Biochemist: The target is a DUF559 domain-containing protein from Actinomycetota, possibly just one domain of it: MSTLPTRRDAAPSLAAYLRDNAHAFTRAQLLGGWSRHQLDVSLSMRTVVRLLPDVYASADHVHNAVVKGDALNLWAPRGLVTGRLALHLYSSELPTPITAHLVVPHGDRMDAPPGIRVHQTGPLGQSCAPQAVRCTTPERALLDAWRYAVPRDRRDLLYEALWSRVCTWRQLRREAARAPRVAGRRDLERVLGWFAGGATSPLEVRAQYETFADARFRDFEWQVDLGLGSRRATADMLHRRAMLVVELDGERYHSSRKDLIDDRNRDVDLAAAGYLTVRLGWDDVVRRPQWCRERLLSIIAARLERHGRS

The starting design is a 69-residue minibinder: MTEEEKKEIEKKAREIVEAQGMKVTVNVDFDAKPGVAILLHKLEFFAKLNKGKSVSFIYRGIKGVLEPK

Computed backbone of the complex, before any changes:
Amino acid sequence: MSTLPTRRDAAPSLAAYLRDNAHAFTRAQLLGGWSRHQLDVSLSMRTVVRLLPDVYASADHVHNAVVKGDALNLWAPRGLVTGRLALHLYSSELPTPITAHLVVPHGDRMDAPPGIRVHQTGPLGQSCAPQAVRCTTPERALLDAWRYAVPRDRRDLLYEALWSRVCTWRQLRREAARAPRVAGRRDLERVLGWFAGGATSPLEVRAQYETFADARFRDFEWQVDLGLGSRRATADMLHRRAMLVVELDGERYHSSRKDLIDDRNRDVDLAAAGYLTVRLGWDDVVRRPQWCRERLLSIIAARLERHGRS
Amino acid sequence: MTEEEKKEIEKKAREIVEAQGMKVTVNVDFDAKPGVAILLHKLEFFAKLNKGKSVSFIYRGIKGVLEPK
Repeated sequence: MSTLPTRRDAAPSLAAYLRDNAHAFTRAQLLGGWSRHQLDVSLSMRTVVRLLPDVYASADHVHNAVVKGDALNLWAPRGLVTGRLALHLYSSELPTPITAHLVVPHGDRMDAPPGIRVHQTGPLGQSCAPQAVRCTTPERALLDAWRYAVPRDRRDLLYEALWSRVCTWRQLRREAARAPRVAGRRDLERVLGWFAGGATSPLEVRAQYETFADARFRDFEWQVDLGLGSRRATADMLHRRAMLVVELDGERYHSSRKDLIDDRNRDVDLAAAGYLTVRLGWDDVVRRPQWCRERLLSIIAARLERHGRS
Repeated sequence: MTEEEKKEIEKKAREIVEAQGMKVTVNVDFDAKPGVAILLHKLEFFAKLNKGKSVSFIYRGIKGVLEPK
């Protein structure tokens, strides 16, 4: 049974229907519900646009990521959306790309317009359809996003995607191991090795190996069991001489009410034992890393001066 | 969305997919949003384009898997 409107009375106009449905459609699909004249008028009025050969959408949706993914699916039905566009479709918090990447079977040559890059590849593997757009798997989409990114952007992209939980670092590692060629493989494997070293989140990896990696922070111990009566006795970062604990909020989303209470009880227990607790989140570490560095160094200096008087 | 609406979505999805020689499992979240007509239309394409392969999908609180019979 078709779910598109028919040419019956009271049916919405073609332009209104496409405006109200942020998707892409073929000419044949539209002509099942509206006349050729109605389509031609909508194109002439520029309320409907041709995004790709045989693919139409409302002018209001030309920048919509789902519409772009739909259009690619219709234009290259044997292909899969991959890279950053697929990542965005898996997790809407991730940014939309300027350039969309598509993988197709060998022999499927396409004349891609600006803003689309088509990659011929061997086996496409399993597909998934986030937001009803056929994509590569999350781990393949992330590997492709890494592969096609400008090298200086790769690590930030990787941390953000893993932080958003589109896949695990282990899934990505397995996908990378199966790939015959990966641009930037050495750097990818280095970062994945940091995850394999026992860090529990992308925030902790980024903090330990990037934000606080220079010699000024060498006196910090990482993942330290303090042996207090708290349910959460392990400190993310400890400066023992300054009696400073730094907790890295490893949750991308808000913690539960119980988690907030447990954190508060932990802070009280640490304070009773003479520790100062500082909490840093993803946005702190990502958006203001220099502030984080300077603030911690200032706190350390002040506490060492105070403790050193005795 | 009501239990009656959930059952109707599942029924229509099954009819569309089975007409293409595949089977589908559909789960509808309690907070699923409108837009079912678009998903149902796309399921026909998914079944035609992926004969012999499984495809998982998620759309507006509706998720599922198409599979070969």

Where do they meet?

Structural biologist: The structures are predicted, and every binding outcome is computed from them rather than measured. The binder's second helix lies against target His23, Phe25, Gln29, Asp70, Pro77 and Arg134. Its second strand pairs, backbone to backbone, with a target loop at Ala129, Gln131 and Ala132. Each step is compared with the parent, the best design so far.

Biochemist: The first step is Lys42Tyr + Ile58Leu. Helical Lys42 forms a salt bridge with target Asp70 and hydrogen-bonds to target Ala132, while Ile58 pairs with the target loop. Which direction does affinity move?

Structural biologist: Downward, by prediction. The variant has no reliable placement on the target. Losing the charge that complements Asp70 is a plausible cause, but the mutations aren't separated.

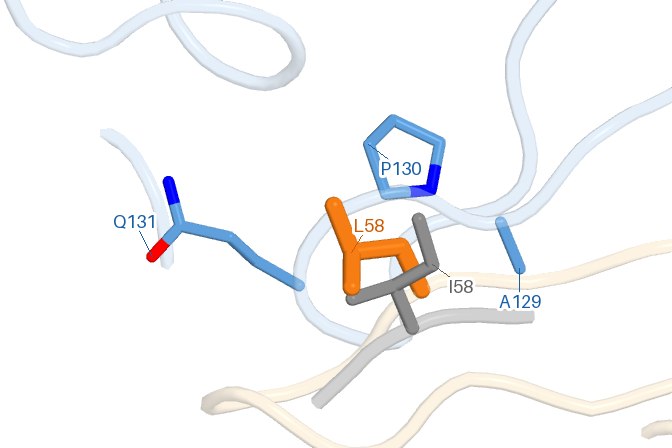
Ile58Leu overlaid on the parent's pose near target Ala129, Pro130 and Gln131, with the old side chain gray, the new orange and target residues blue. Each close-up shows one of several predicted models, with close polar atoms joined by dashes; the description keeps to bonds found in a majority of the models.

Biochemist: Thr2Ser changes a loop residue with no lasting target contact. Does it outperform the parent?

Structural biologist: No, it is predicted to underperform, and its docking is uncertain. The contacts don't explain why.

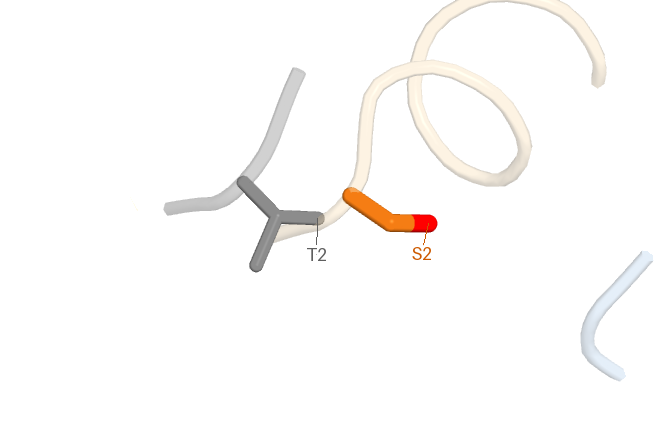
Thr2Ser, with no target residue near enough to draw.

Biochemist: Phe57, on the binder's second strand, only grazes target Ala129. True or false: Phe57Gln strengthens binding.

Structural biologist: False; predicted binding gets weaker, with no dependable bound arrangement. Perhaps the aromatic ring supports the binder's own fold and so holds the strand in place.

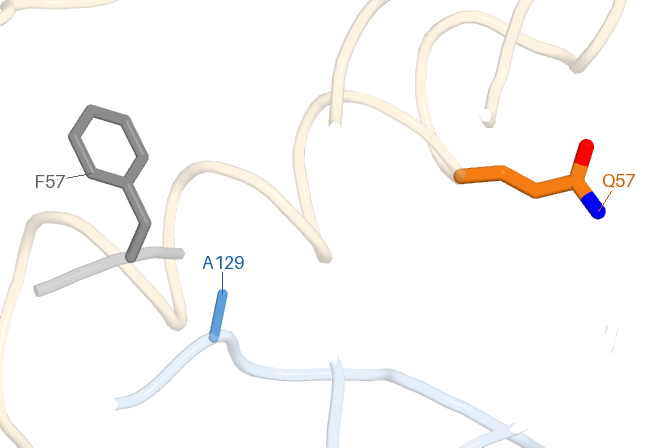
Phe57Gln overlaid on the parent's pose beside target Ala129.

Biochemist: In the binder's helix, Ile38 rests against target His23 and Phe25, and Phe46 against target Ala129, Ala132 and Arg134. How does Ile38Gln + Phe46Tyr stack up against the parent?

Structural biologist: Behind it in modelled binding, and it can't be placed with confidence. Both mutations add polarity at packed positions, which may be costly, though either could be responsible.

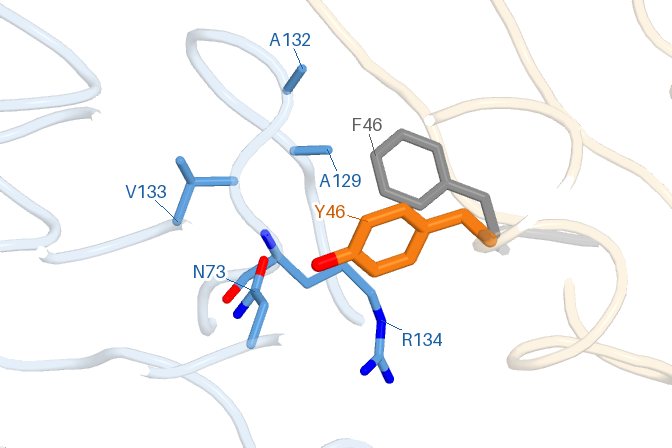
Phe46Tyr overlaid on the parent's pose among target Asn73, Ala129, Ala132, Val133 and Arg134.

Biochemist: Binder Leu49 touches target Pro77 from the helix, and Ile58 holds the target loop through its backbone. Which way does affinity move with Leu49Ala + Ile58Ser?

Structural biologist: Upward, by a large predicted margin, so this becomes the parent. Ser58 keeps the pairing and adds a hydrogen bond to the backbone of target Gln131, while Ala49 meets target Arg134. Binder Phe45 gains packing against target Asn73 and Pro77, and binder Phe57 against target Ala129. The added bond and smaller side chains may seat the binder more closely, but neither mutation can be credited alone.

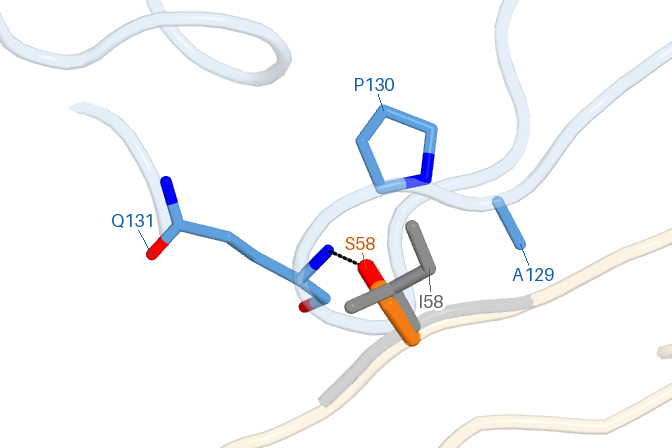
Ile58Ser beside target Ala129, Pro130 and Gln131.

Biochemist: Helical Phe45 now lies against target Asn73, Pro77 and Arg134, and strand residue Ser56 pairs with target Ala129. Does Phe45Arg + Ser56Glu outperform the parent?

Structural biologist: No, its computed binding is far weaker. Glu56 keeps the backbone bond, but Arg45 merely brushes target Gln29 and Leu74. Binder His41 loses its packing with target Gln29, and binder Ala49 and Asn50 lose contacts with target Arg134. Removing the ring probably unseats the helix, although Glu56 may contribute.

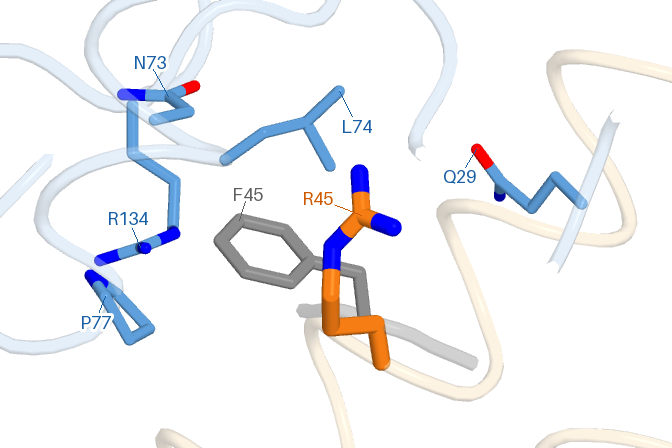
Phe45Arg among target Gln29, Asn73, Leu74, Pro77 and Arg134.

Biochemist: Binder Phe46 contacts target Ala129, Ala132 and Arg134. True or false: Phe46Leu strengthens binding.

Structural biologist: True, predicted binding improves greatly, and the mutation is carried forward. Leu46 keeps the contacts with Ala129 and Arg134 but leaves Ala132, and binder Ala49 gains a backbone hydrogen bond to target Arg134. A smaller hydrophobic side chain may let the helix settle against that arginine.

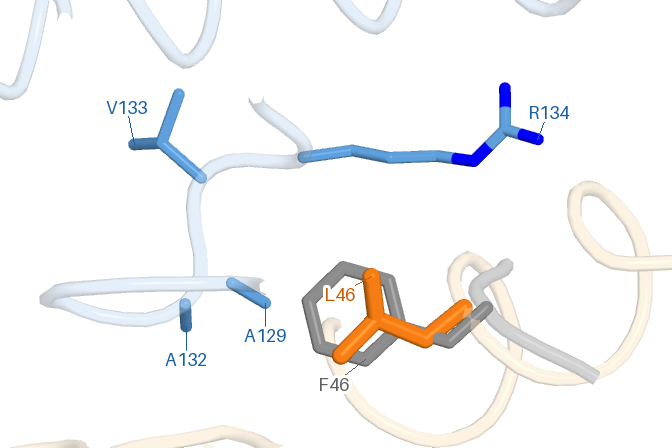
Phe46Leu near target Ala129, Ala132, Val133 and Arg134.

Biochemist: Helical His41 packs against and hydrogen-bonds to target Gln29, while Leu46 touches target Ala129 and Arg134. How does His41Glu + Leu46Phe stack up?

Structural biologist: Far behind the parent in expected binding. Glu41 bonds to target Thr3 instead. Phe46 regains target Ala132, but target Arg134 loses its bond from binder Ala49 and its packing with binder Asn50. Undoing the leucine probably explains much of this, leaving the glutamate's share unclear.

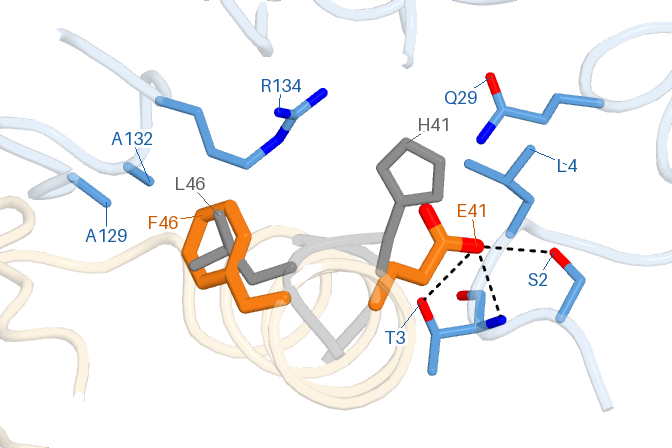
His41Glu + Leu46Phe with target Thr3, Gln29, Ala129, Ala132 and Arg134 among the residues drawn.

Biochemist: Ile16, in the binder's first helix, has no regular target contact, and Leu46 again starts against target Ala129 and Arg134. Where does affinity go with Ile16Tyr + Leu46Trp?

Structural biologist: Downward, in the prediction. Tyr16 stays off the interface, and Trp46 adds target Ala132. Contacts appear elsewhere with target Pro77 and Ser127, but binder Phe45 loses target Asn73 and Arg134, and Ala49 loses its backbone bond. Bulk at position 46 may be displacing neighbors, though Tyr16 could also matter.

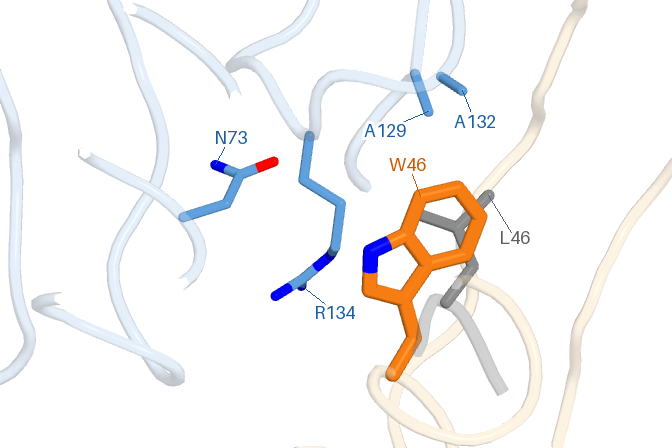
Leu46Trp near target Asn73, Ala129, Ala132 and Arg134.

Biochemist: Binder Ile38 nestles against target Asn21, His23 and Phe25. Does Ile38Gln alone outperform the parent?

Structural biologist: No, it underperforms in modelled binding. Gln38 hydrogen-bonds to Asn21 and still touches His23, but loses Phe25, while binder Phe45 slips off target Pro77. The polar bond apparently doesn't repay the lost hydrophobic packing.

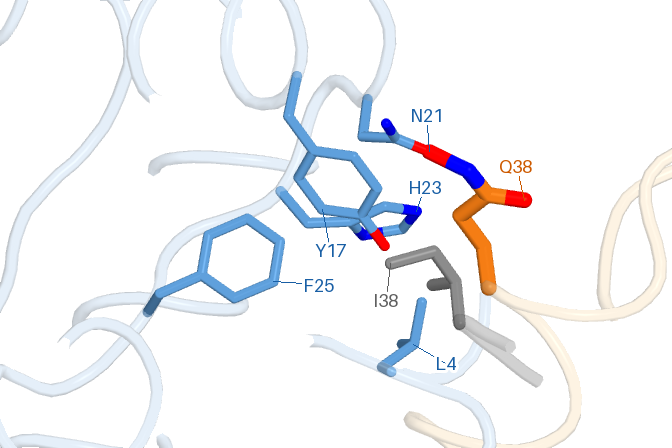
Ile38Gln among target Leu4, Tyr17, Asn21, His23 and Phe25.

Biochemist: Binder Lys42 bridges to target Asp70 and touches target Ala132, and strand residue Val55 leans on target Cys128. True or false: Lys42Leu + Val55Gly strengthens binding.

Structural biologist: False; predicted binding gets much weaker, and no trustworthy pose emerges. Leucine cannot form the salt bridge, and glycine removes a packing side chain while making the strand more flexible. Either or both could account for the drop.

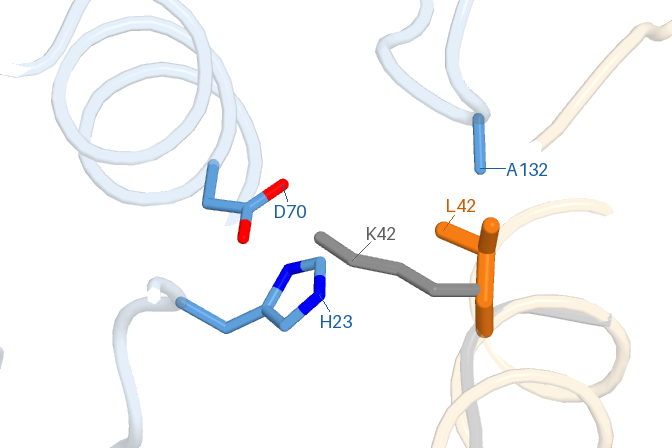
Lys42Leu overlaid on the parent's pose near target His23, Asp70 and Ala132.

Biochemist: Binder Ala49 touches target Arg134 and bonds to it through the backbone. How does Ala49Tyr compare with the parent?

Structural biologist: Roughly level in computed binding, so alanine stays. Tyr49 keeps the backbone bond and shifts its packing to target Pro77. That bond needs no particular side chain, which may explain the tolerance. It also cautions against attributing the earlier gain simply to a small residue here.

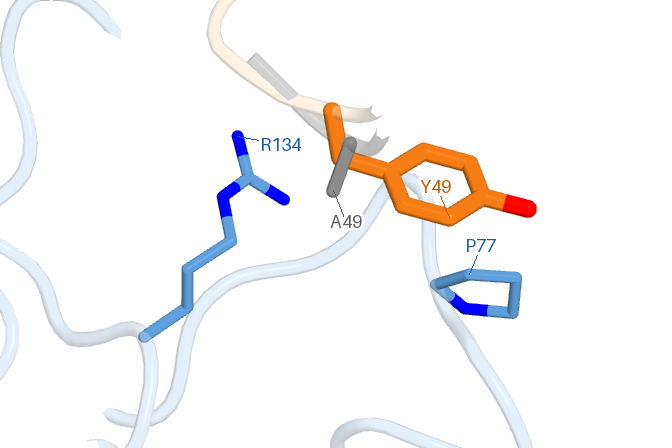
Ala49Tyr beside target Pro77 and Arg134.

Biochemist: Gln20, in the binder's first helix, makes no consistent target contact, while the backbone of loop residue Ser54 bonds to target Gln126. Which direction does affinity move with Gln20Tyr + Ser54Ala?

Structural biologist: Downward, as modelled. Tyr20 doesn't engage the target either, and Ala54 loses the bond, only skimming target Ser127. Serine may favor a loop shape that presents the backbone, though an indirect effect of Tyr20 remains possible.

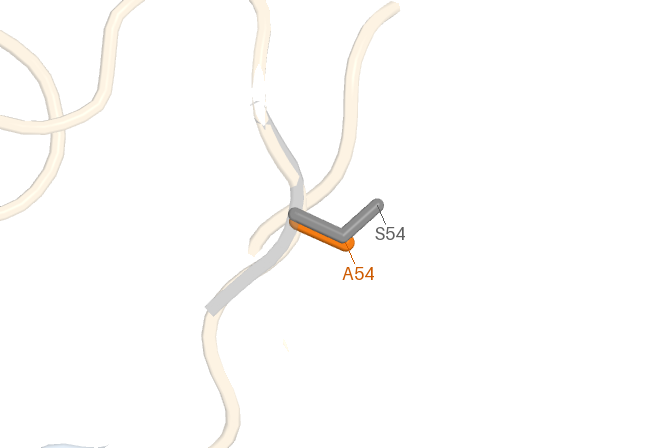
Ser54Ala, with no target residue close enough to show.

Biochemist: Gly35 sits in a binder loop without a stable target contact. Does Gly35Asn outperform the parent?

Structural biologist: Yes, it is predicted to bind better, and it becomes the parent. Asn35 hydrogen-bonds to target Asn21. The likely advantage is that it adds this bond while binder Ile38 stays against target Phe25, whereas Ile38Gln traded one for the other.

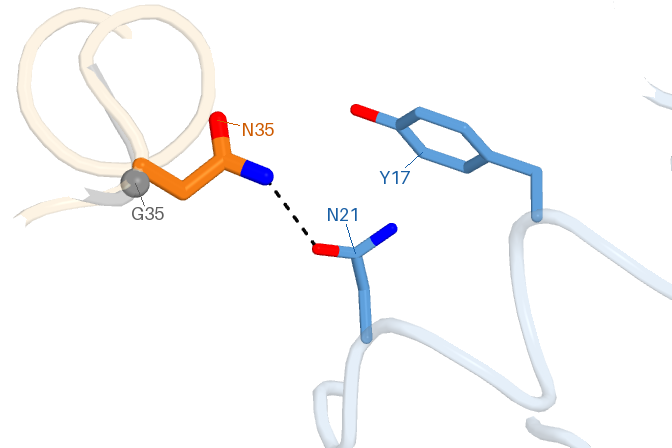
Gly35Asn near target Tyr17 and Asn21.

Biochemist: Which design comes out best overall?

Structural biologist: The one carrying Gly35Asn + Phe46Leu + Leu49Ala + Ile58Ser. Its interface is confidently modelled, and its predicted binding is far better than the starting design's. Its sequence is: MTEEEKKEIEKKAREIVEAQGMKVTVNVDFDAKPNVAILLHKLEFLAKANKGKSVSFSYRGIKGVLEPK

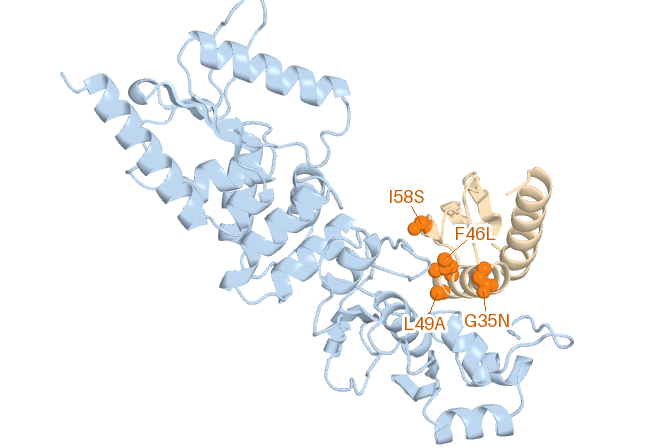
The final complex, with the target pale blue, the binder pale orange and side chains that differ from the start as orange spheres.

Biochemist: So what does this target want from a binder?

Structural biologist: The predictions favor a helix and a strand working together. On the helix, they favor hydrophobic Ile38 against target His23 and Phe25, positive Lys42 opposite target Asp70, aromatic Phe45 over target Asn73, Pro77 and Arg134, and medium-sized Leu46 against target Ala129 and Arg134. Binder His41 hydrogen-bonds to target Gln29, and binder Asn50 and the backbone of position 49, whether alanine or tyrosine, hold target Arg134. Just ahead of the helix, polar Asn35 reaches target Asn21.

On the strand, they favor backbone pairing from Ser56 and Ser58 to the target loop, with a small polar side chain at 58, Val55 against target Cys128 and Phe57 against target Ala129.

They disfavor aromatic bulk at binder position 46, glutamine at 38 or 57, arginine at 45, glycine at 55 and loss of the charge at 42. The preferences at 35, 38, 46 and 57 are the best supported, since single mutations isolate them, while those at 41, 42, 45, 55 and 58 are inferred from paired mutations and modelled contacts.